Mutating an Antibody Fv Against an Archaeal Nucleotidyltransferase

An isoleucine on a helix of the target, flanked by charged and polar neighbors, meets both chains of the starting antibody at once. The target is a predicted nucleotidyltransferase from Aeropyrum camini, and the binder is an Fv, a pair of heavy and light variable domains. Every structure here, and every verdict on binding, comes from computation rather than measurement.

Target sequence: MRDLMHSRGDLEKTVLRIIRQIVLEEAVKLGVEIDEIVLFGSRARGEAREDSDYDILVVVKGNVGRVERRILSTRIASRAARELLIPVDVIVTTVERWRKYSKTVGTVEEAAAGEGGSLVGNRPGDSGTLK

Starting Fv: VH: QVQLQQSGAELARPGASVKLSCKASGYTFTYYSISWVKQRTGQGLEWIGENDLARDSVYHNEKFRGKATLTADKSSSTAYVQLSSLTSEDSAVYFCARTGSFSPLAYWGQGTLVTVSA VL: DVLMTQTPLSLPVSLGDQASISCRSSQSGPEHLSRYGREWYLQKPGQSPKLLIYKLSDRASGVPDRFSGSGSGTDFTLKISRVEAEDLGVYYCFQGFHTPHTFGGGTKLEIK

Modelled complex:
């Protein structure tokens, strides 16, 4: 997983941090723990226009069923649309599905694994908070 | 319910270092950034930098690079700023603040006074 | 760095007056995102700063509706429709869009 935050200008960094914060806050409200938040699609590939969608995969911990995942994705997308005025497409998956499908052609998990960058977690070489 | 509790006042000699702490409670510590803000007596506010705890990344105001080092201990939910090579210019109140939605510094600690006397 | 020019430096008022404080940033983000990171803080003597306004015009929890924020482009304004004694102190504008984040120089709201 690539760290796309270092290669982004102030504009995209600000948007991505806001999206991440929305995800984290909505997860807390539903009692769901976040494992990873992945930017993928045209923004991750460097092919995006300024008004292009943000494609976000949210990986949750635990045995979170399909209904709860859909509720979470809807809350995130609705809030992001309202607050950012930019289309944000949100898919919620589990750690188990992430592990299982990241190499399975035709899945969102495979697309995110191949082209995505993480908005959460430690990155190799980030010396600002290490040692 | 969100609380940021800062360590007590520091008196230091020029050339020394001090490490200030900011203990967080009432929320998931690693989901939010902690910023540090400097205020000299009778002066305005300066943003020192931010520890983005969700990514373990630090963003500095370049003015404070080498002066201020931001760290955190996730197990104790405590953020730190270490001030090195102290001079009288470093005498100030240092605040920690947690971000709220959409960036604002919504929750502030009470501040820690650092006095550097020659 | 984004320079935040705040005016006036001192604003003497009588209780019940309207008050207006202006802030100009040396640069802004794209128009559709320009409101993010535009904030106002109040600091009373001996206290930590307190968030009043974020996202250009949104009031923080517990902030009375006599406080309003507005602006466009590089300019934004805090207005107090009827100043009360609890409103006295130093007001700071802030931009949190560009790194490093920067505060304005402050405006002291005080009794004439």
């Amino acid at each position: 997983m690539r760290d796309l935050m270092h290669s982004r200008g102030d504009l995209e960094k600000t948007v991505l941090r806001i999206i991440r914060q929305i995800v984290l806050e909505e997860a807390v409200k539903l009692g769901v723990e976040i494992d990873e938040i992945v930017l993928f699609g045209s923004r991750a590939r460097g092919e995006a226009r300024e008004d292009s969608d943000y494609d976000i995969l949210v990986v949750v911990k635990g045995n979170v069923g399909r209904v709860e995942r859909r509720i979470l994705s809807t809350r995130i997308a609705s809030r992001a649309a309202r607050e950012l005025l930019i289309p944000v497409d949100v898919i919620v998956t589990t750690v188990e599905r992430w592990r299982k499908y990241s190499k399975t052609v035709g899945t969102v998990e495979e697309a995110a694994a191949g082209e995505g960058g993480s908005l959460v977690g430690n990155r190799p070489g980030d010396s600002g908070t290490l040692k | 319910q969100v609380q940021l509790q800062q360590s007590g006042a520091e008196l230091a000699r020029p050339g020394a270092s001090v490490k200030l702490s900011c203990k967080a409670s009432g929320y998931t510590f690693t989901y939010y950034s902690i910023s540090w803000v400097k205020q000299r007596t009778g002066q305005g506010l300066e943003w020192i930098g931010e520890n983005d705890l969700a990514r373990d990344s630090v963003y500095h105001n370049e003015k404070f690079r080498g002066k201020a080092t931001l760290t955190a201990d996730k197990s104790s939910s405590t953020a730190y700023v270490q001030l090195s090579s102290l001079t009288s210019e470093d005498s100030a109140v240092y605040f920690c603040a947690r971000t709220g939605s959409f960036s604002p510094l919504a929750y502030w600690g009470q501040g820690t006074l650092v006095t550097v006397s020659a | 760095d984004v320079l935040m020019t705040q005016t006036p430096l001192s604003l003497p008022v009588s209780l019940g007056d309207q008050a207006s404080i202006s802030c100009r940033s040396s640069q802004s983000g794209p128009e559709h995102l320009s409101r993010y990171g535009r904030e106002w803080y109040l600091q009373k003597p001996g206290q930590s700063p307190k968030l009043l306004i974020y996202k250009l015009s949104d009031r923080a929890s517990g902030v009375p509706d006599r406080f309003s924020g507005s602006g466009s482009g590089t300019d934004f304004t805090l207005k107090i429709s009827r100043v009360e004694a609890e409103d006295l102190g130093v007001y700071y504008c802030f931009q949190g869009f560009h790194t490093p984040h920067t505060f304005g120089g402050g405006t002291k709201l005080e009794i004439k």

Residues are numbered sequentially along each chain, not by an antibody convention. Binder residues are labeled heavy or light, and all others belong to the target. Each mutant is built from and compared with the incumbent, the best design so far.

(1) Heavy Asp56Leu changes a CDR-H2 residue that has no stable contact with the target. Predicted binding is essentially unchanged, and the starting design remains the incumbent. The pose shifts and the leucine only grazes Asn122, probably burying too little surface to matter.

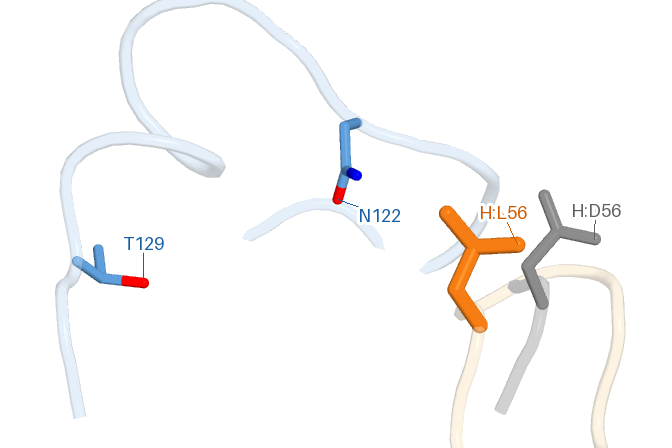
Heavy Asp56Leu is shown with target Asn122 and Thr129, the old side chain in gray, the new one in orange and target residues in blue. In every panel, a dashed line is a polar contact in that particular model; the text goes by what most predictions agree on, which may be fewer bonds.

(2) Heavy Asp52Tyr + light Lys55Val + light Thr99Tyr replaces residues that, respectively, form a salt bridge with Arg20, form one with Glu83 and brush Asp10. The calculation strongly disfavors this mutant. No reliable pose emerges, so its contacts cannot be described. Removing complementary charges from both chains is a plausible cause, although the bulky tyrosines may also interfere.

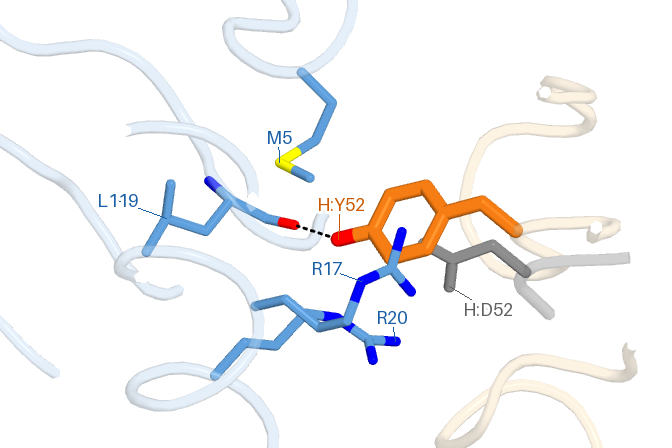
Heavy Asp52Tyr is shown with target Met5, Arg17, Arg20 and Leu119.

(3) Heavy Ser101Thr adds a methyl group to a CDR-H3 residue that hydrogen-bonds to Glu25. The result is a predicted gain, and the mutant becomes the incumbent. Threonine keeps that bond and also reaches Arg79. Elsewhere, heavy Tyr32 gains a hydrogen bond to Glu25, while heavy Tyr31 loses its bond to the Ile34 backbone. The branched side chain may hold the hydroxyl in a better position between its polar partners.

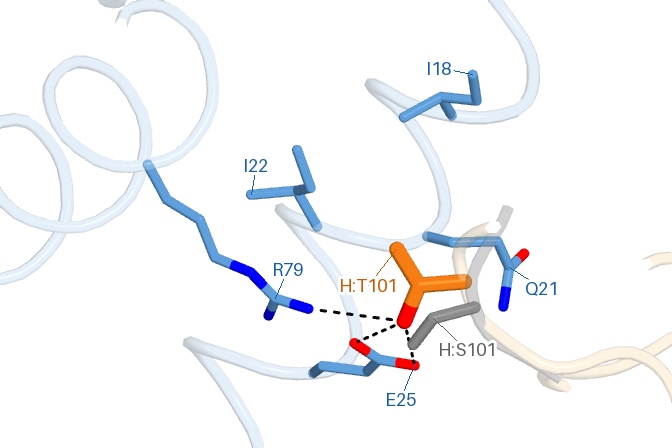
Heavy Ser101Thr appears with target Gln21, Glu25 and Arg79.

(4) Next comes heavy Tyr31His + heavy Arg55Lys + light Tyr36Phe. Heavy Tyr31 rests on Leu24 and Val28, its backbone bonded to Gln21. Heavy Arg55 touches Leu119 and bonds to the Ser118 backbone, while light Tyr36 covers Ile18 and Leu84 and bonds to the Glu83 backbone. The set is predicted to improve binding and is carried forward. Histidine gives up Val28, lysine trades Leu119 for Val120, and phenylalanine keeps the packing without the hydrogen bond. Heavy Asp52 gains a salt bridge with Arg17, which may help, but no single mutation can be credited.

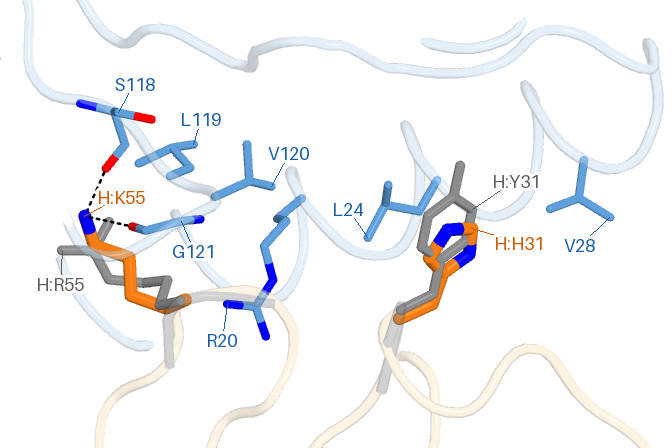
Heavy Arg55Lys and heavy Tyr31His appear with target Leu24, Val28, Ser118, Leu119 and Val120.

(5) Heavy His31Leu + heavy Asp52Gln + heavy Phe102Tyr alters, in order, the contact with Gln21 and Leu24, the salt bridges with Arg17 and Arg20, and the ring lying against Ile18 and Glu83. A large predicted loss follows. Leucine preserves the histidine's contacts and tyrosine adds a hydrogen bond to Arg79, but glutamine scarcely reaches the arginines. Losing the negative charge is the likeliest cause, though placing a hydroxyl in the interface could also carry a cost.

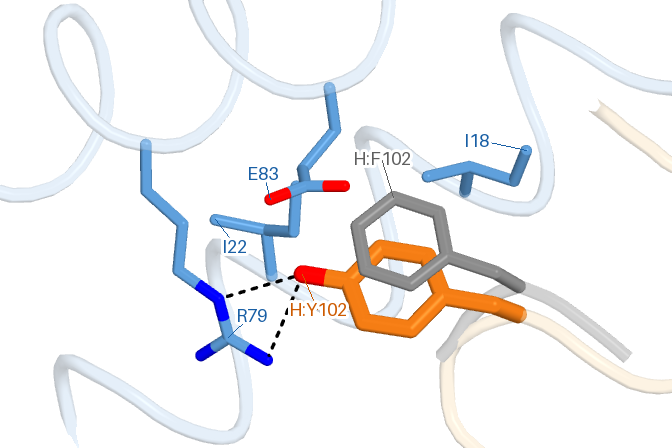
Heavy Phe102Tyr is drawn with target Ile18, Ile22, Arg79 and Glu83.

(6) In heavy Lys55Met + heavy Thr101Lys + heavy Phe102Lys, the outgoing lysine contacts Ser118 and Val120, the threonine Glu25 and Arg79, and the phenylalanine Ile18 and Glu83. The mutant is predicted to impair binding severely. Its placement on the target is too uncertain to interpret. Adjacent lysines in CDR-H3 would plausibly be a poor match for hydrophobic Ile18 and the nearby arginines.

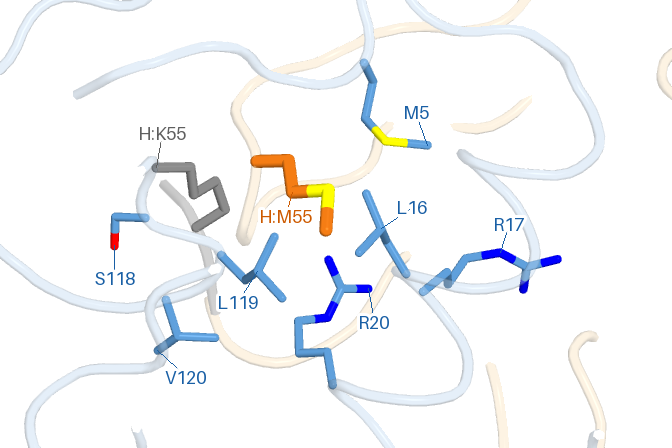
Heavy Lys55Met is drawn with target Arg20, Ser118, Leu119 and Val120.

(7) Heavy Ser103Leu enlarges a CDR-H3 residue with no persistent target contact. The calculation is indifferent, and the serine stays. Leucine does settle against Arg17 and Ile18, and heavy Lys55 picks up Leu119. Added contact evidently need not bring a predicted gain, and the structure does not reveal why.

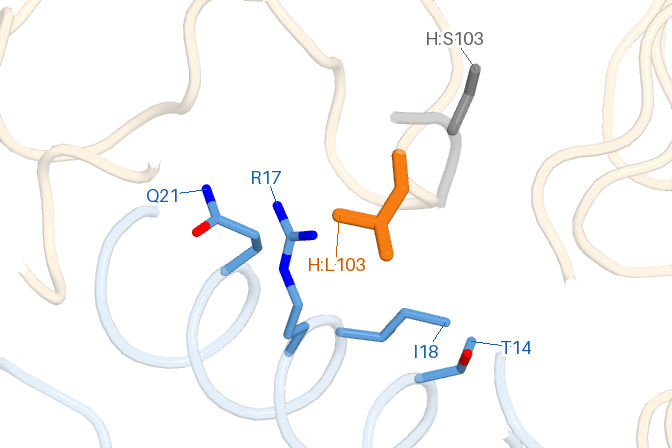
Heavy Ser103Leu is shown with target Thr14, Arg17, Ile18 and Gln21.

(8) Heavy Ser33Ile + light Leu33Ala + light Phe36Ile changes the first CDR of each chain. The serine grazes Arg17 and Arg20, the leucine lies against Leu11, Val15 and Ile86, and the phenylalanine covers Ile18 and Leu84. Favored by the calculation, this mutant becomes the incumbent. Heavy Ile33 now packs against Arg17, light Ala33 largely withdraws, and light Ile36 keeps the ring's partners. Heavy Phe102 gains Leu84 and a backbone hydrogen bond to Arg17, and light His32 bonds to Tyr54. A closer overall fit may outweigh the salt bridges to Arg17 that heavy Glu50 and heavy Asp52 lose.

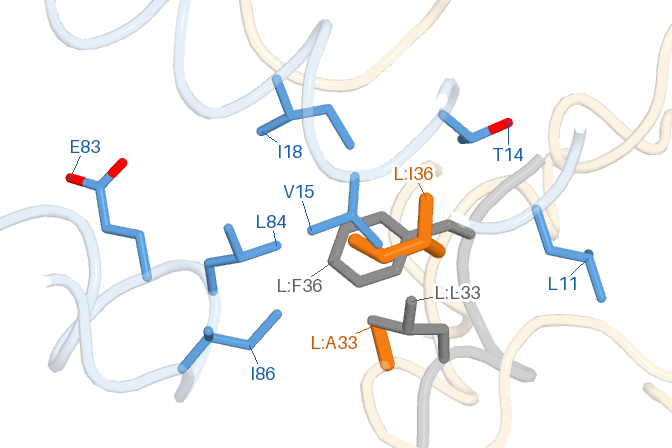
Light Phe36Ile and light Leu33Ala appear with target Leu11, Val15, Ile18, Leu84 and Ile86.

(9) Heavy Tyr32Leu + heavy Gly100Ser + light Glu31Phe removes a tyrosine that rests on Gln21 and bonds to Glu25. The glycine only skims Arg17 and Gln21, as the glutamate does target Glu50. The predicted loss is large. Leucine holds no stable contact, serine brushes Glu25, and the hydrogen bonds acquired in mutant 8 disappear. The phenylalanine's new packing against target Glu50 and Asp51 apparently cannot compensate.

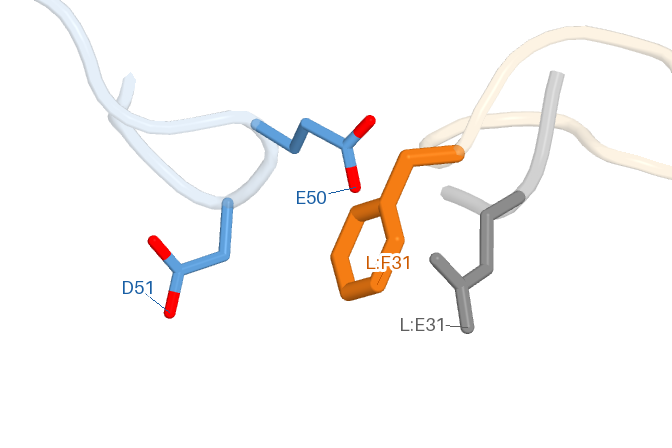
Light Glu31Phe is drawn with target Glu50 and Asp51.

(10) Heavy Asp56Gly + heavy Val58Met + heavy Ser103Ala involves marginal positions: the aspartate grazes Gly121 and Asn122, the valine has no lasting partner, and the serine brushes Arg17. Predicted binding holds level, so the incumbent stands. None of the new residues engages the target consistently, which suggests that little is either lost or added.

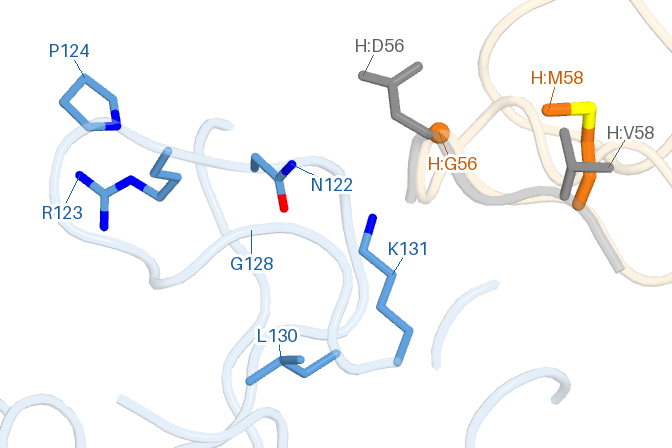
Heavy Asp56Gly and heavy Val58Met are shown with target Asn122, Arg123 and Pro124.

(11) Heavy Tyr32Trp + heavy Ile33Met + heavy Asp56Ser replaces the tyrosine at Gln21 and Glu25, the isoleucine on Arg17 and the aspartate near Gly121 and Asn122. The calculation disfavors the combination. In a shifted pose, methionine still meets Arg17 and serine has no steady partner. Tryptophan lies against Gln21 and Glu25 without the hydrogen bond, and the bonds from mutant 8 are again lost. A larger ring seems not to replace the tyrosine hydroxyl, although that mutation is not isolated.

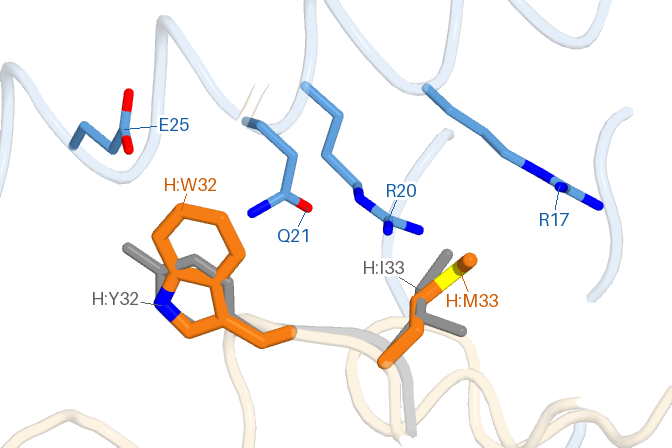
Heavy Tyr32Trp and heavy Ile33Met appear with target Arg17, Arg20, Gln21 and Glu25.

(12) Light Ile36Phe restores the ring at the position covering Ile18 and Leu84. There is neither a predicted gain nor a loss, and isoleucine is retained. Phenylalanine covers the same residues. Heavy Glu50 recovers its salt bridge with Arg17, while heavy Phe102 loses its contacts with Arg17 and Leu84. Either hydrophobic side chain appears adequate, so the gain in mutant 8 probably owes more to its other mutations.

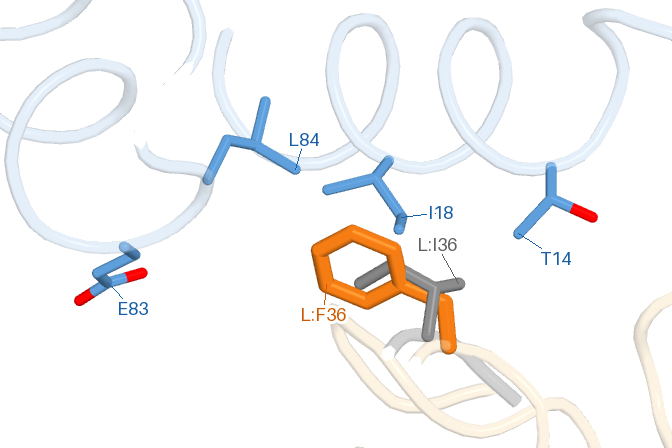
Light Ile36Phe is drawn with target Thr14, Ile18, Glu83 and Leu84.

(13) Heavy Ser57Asn + heavy Ser103Thr + light Ile36Val changes a serine without stable contacts, another that grazes Arg17, and the isoleucine on Ile18 and Leu84. The calculation finds little difference, and the mutations are not kept. Neither new heavy residue engages the target, while valine holds Ile18 but loses Leu84. Covering Ile18 may be enough at this position.

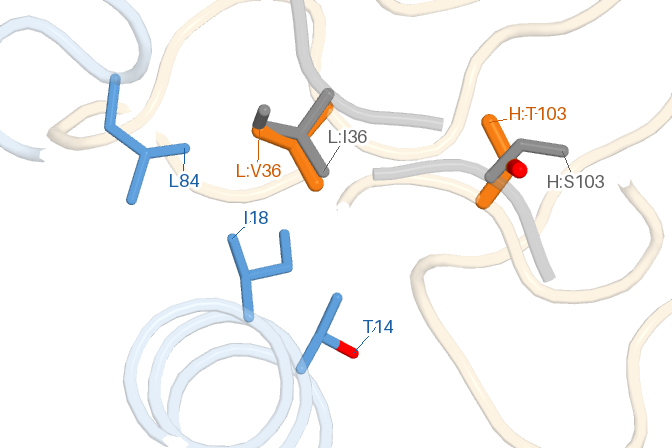
Light Ile36Val and heavy Ser103Thr are shown with target Thr14, Ile18 and Leu84.

(14) In heavy Thr101Ser + light Ile36Pro + light Lys55Tyr, the original threonine bonds to Arg17, Glu25 and Arg79, the isoleucine covers Ile18 and Leu84, and the lysine bonds to the Glu83 backbone. This mutant is strongly disfavored by the calculation. The pose moves, leaving serine with only Glu25 and proline with only Ile18, although tyrosine keeps the backbone bond and packs against Glu83 and Leu84. Reversing mutant 3 likely contributes, and proline may distort CDR-L1.

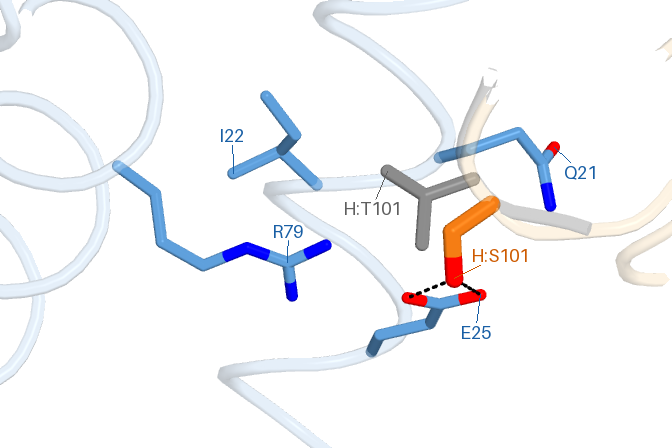
Heavy Thr101Ser appears with target Gln21, Ile22, Glu25 and Arg79.

(15) Light Glu31Asn removes a negative charge that lightly touches target Glu50. Binding is predicted to stay about the same, and the incumbent remains. Asparagine makes an equally faint contact, so any repulsion between the glutamates was probably weak.

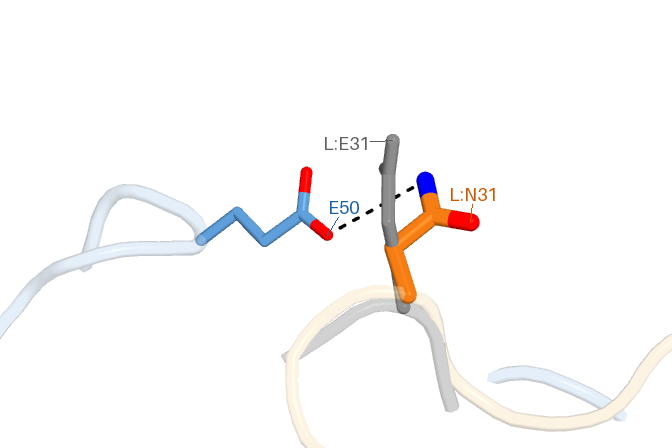
Light Glu31Asn is drawn with target Glu50.

(16) Heavy Ile33Trp + heavy Thr101His + heavy Phe102Asn replaces residues that all contact Arg17. The threonine also bonds to Glu25 and Arg79, and the phenylalanine covers Ile18, Glu83 and Leu84. The mutant is predicted to impair binding. The Fv shifts, with tryptophan against Lys13 and Arg17, histidine just reaching Gln21 and asparagine retaining only Ile18. Heavy Ala54 also loses Arg20 and Gly121. New contacts around Lys13 seem a poor exchange for the CDR-H3 network.

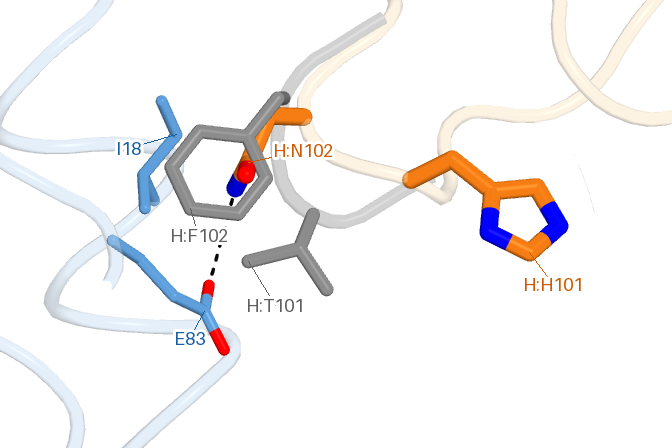
Heavy Thr101His and heavy Phe102Asn appear with target Ile18 and Glu83, the old binder superimposed on the new pose.

(17) Heavy Asp56Ser + heavy Val58Ile + heavy Thr99Leu changes an aspartate skimming Gly121 and Asn122, a valine with no regular partner, and a threonine brushing Arg17 and Gln21. The calculated effect is neutral, and the set is not adopted. Leucine packs against Arg17 and Gln21, while the other new residues graze the target's C-terminal segment. Losses elsewhere, including the bonds from light His32 to Tyr54 and light Phe97 to Thr14, may cancel the benefit.

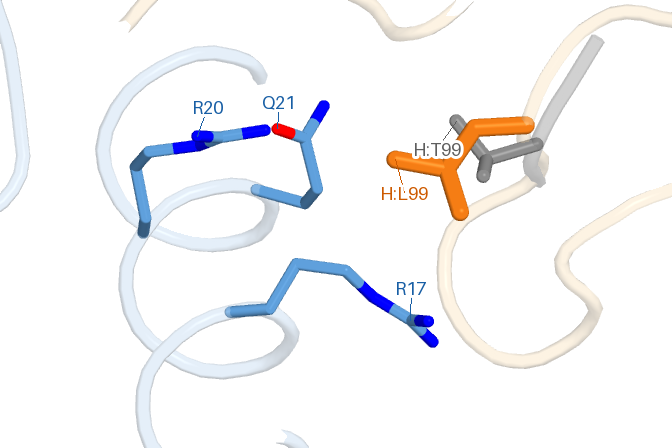
Heavy Thr99Leu is shown with target Arg17, Arg20 and Gln21.

The best design overall is mutant 8, which includes the changes accepted in mutants 3 and 4. Relative to the start it is heavy Tyr31His + heavy Ser33Ile + heavy Arg55Lys + heavy Ser101Thr + light Leu33Ala + light Tyr36Ile. Its predicted gain over the start is large, and its interface is modeled with confidence.

Final Fv: VH: QVQLQQSGAELARPGASVKLSCKASGYTFTHYIISWVKQRTGQGLEWIGENDLAKDSVYHNEKFRGKATLTADKSSSTAYVQLSSLTSEDSAVYFCARTGTFSPLAYWGQGTLVTVSA VL: DVLMTQTPLSLPVSLGDQASISCRSSQSGPEHASRIGREWYLQKPGQSPKLLIYKLSDRASGVPDRFSGSGSGTDFTLKISRVEAEDLGVYYCFQGFHTPHTFGGGTKLEIK

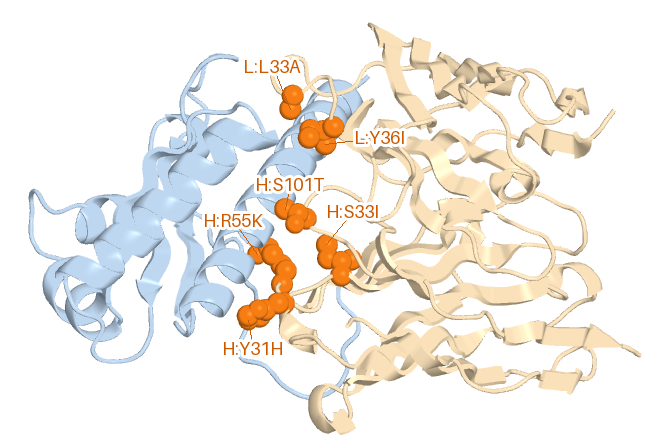
The final complex is shown with the target in pale blue, the binder in pale orange and the side chains that differ from the start as orange spheres.

Against this target, the predictions favor a CDR-H3 that pairs a small polar residue with an aromatic one. Heavy Thr101, the only improvement isolated by a single mutation, links Glu25 and Arg79, while heavy Phe102 covers Ile18, Glu83 and Leu84. Combined mutants also support keeping heavy Tyr32 for Gln21 and Glu25 and acidic heavy Asp52 opposite Arg20. The favored design places hydrophobic heavy Ile33 along Arg17, with heavy Ala54, heavy Lys55 and light Lys55 bonding to the target backbone. Light position 36 suits a nonpolar side chain over Ile18, whether isoleucine, phenylalanine or valine.

The predictions disfavor combinations that neutralize heavy Asp52, replace heavy Tyr32, disturb heavy Thr101 and heavy Phe102, or put proline at light position 36. They offer little reward for the substitutions tried at heavy positions 56 to 58, 99 and 103, even where these add contact.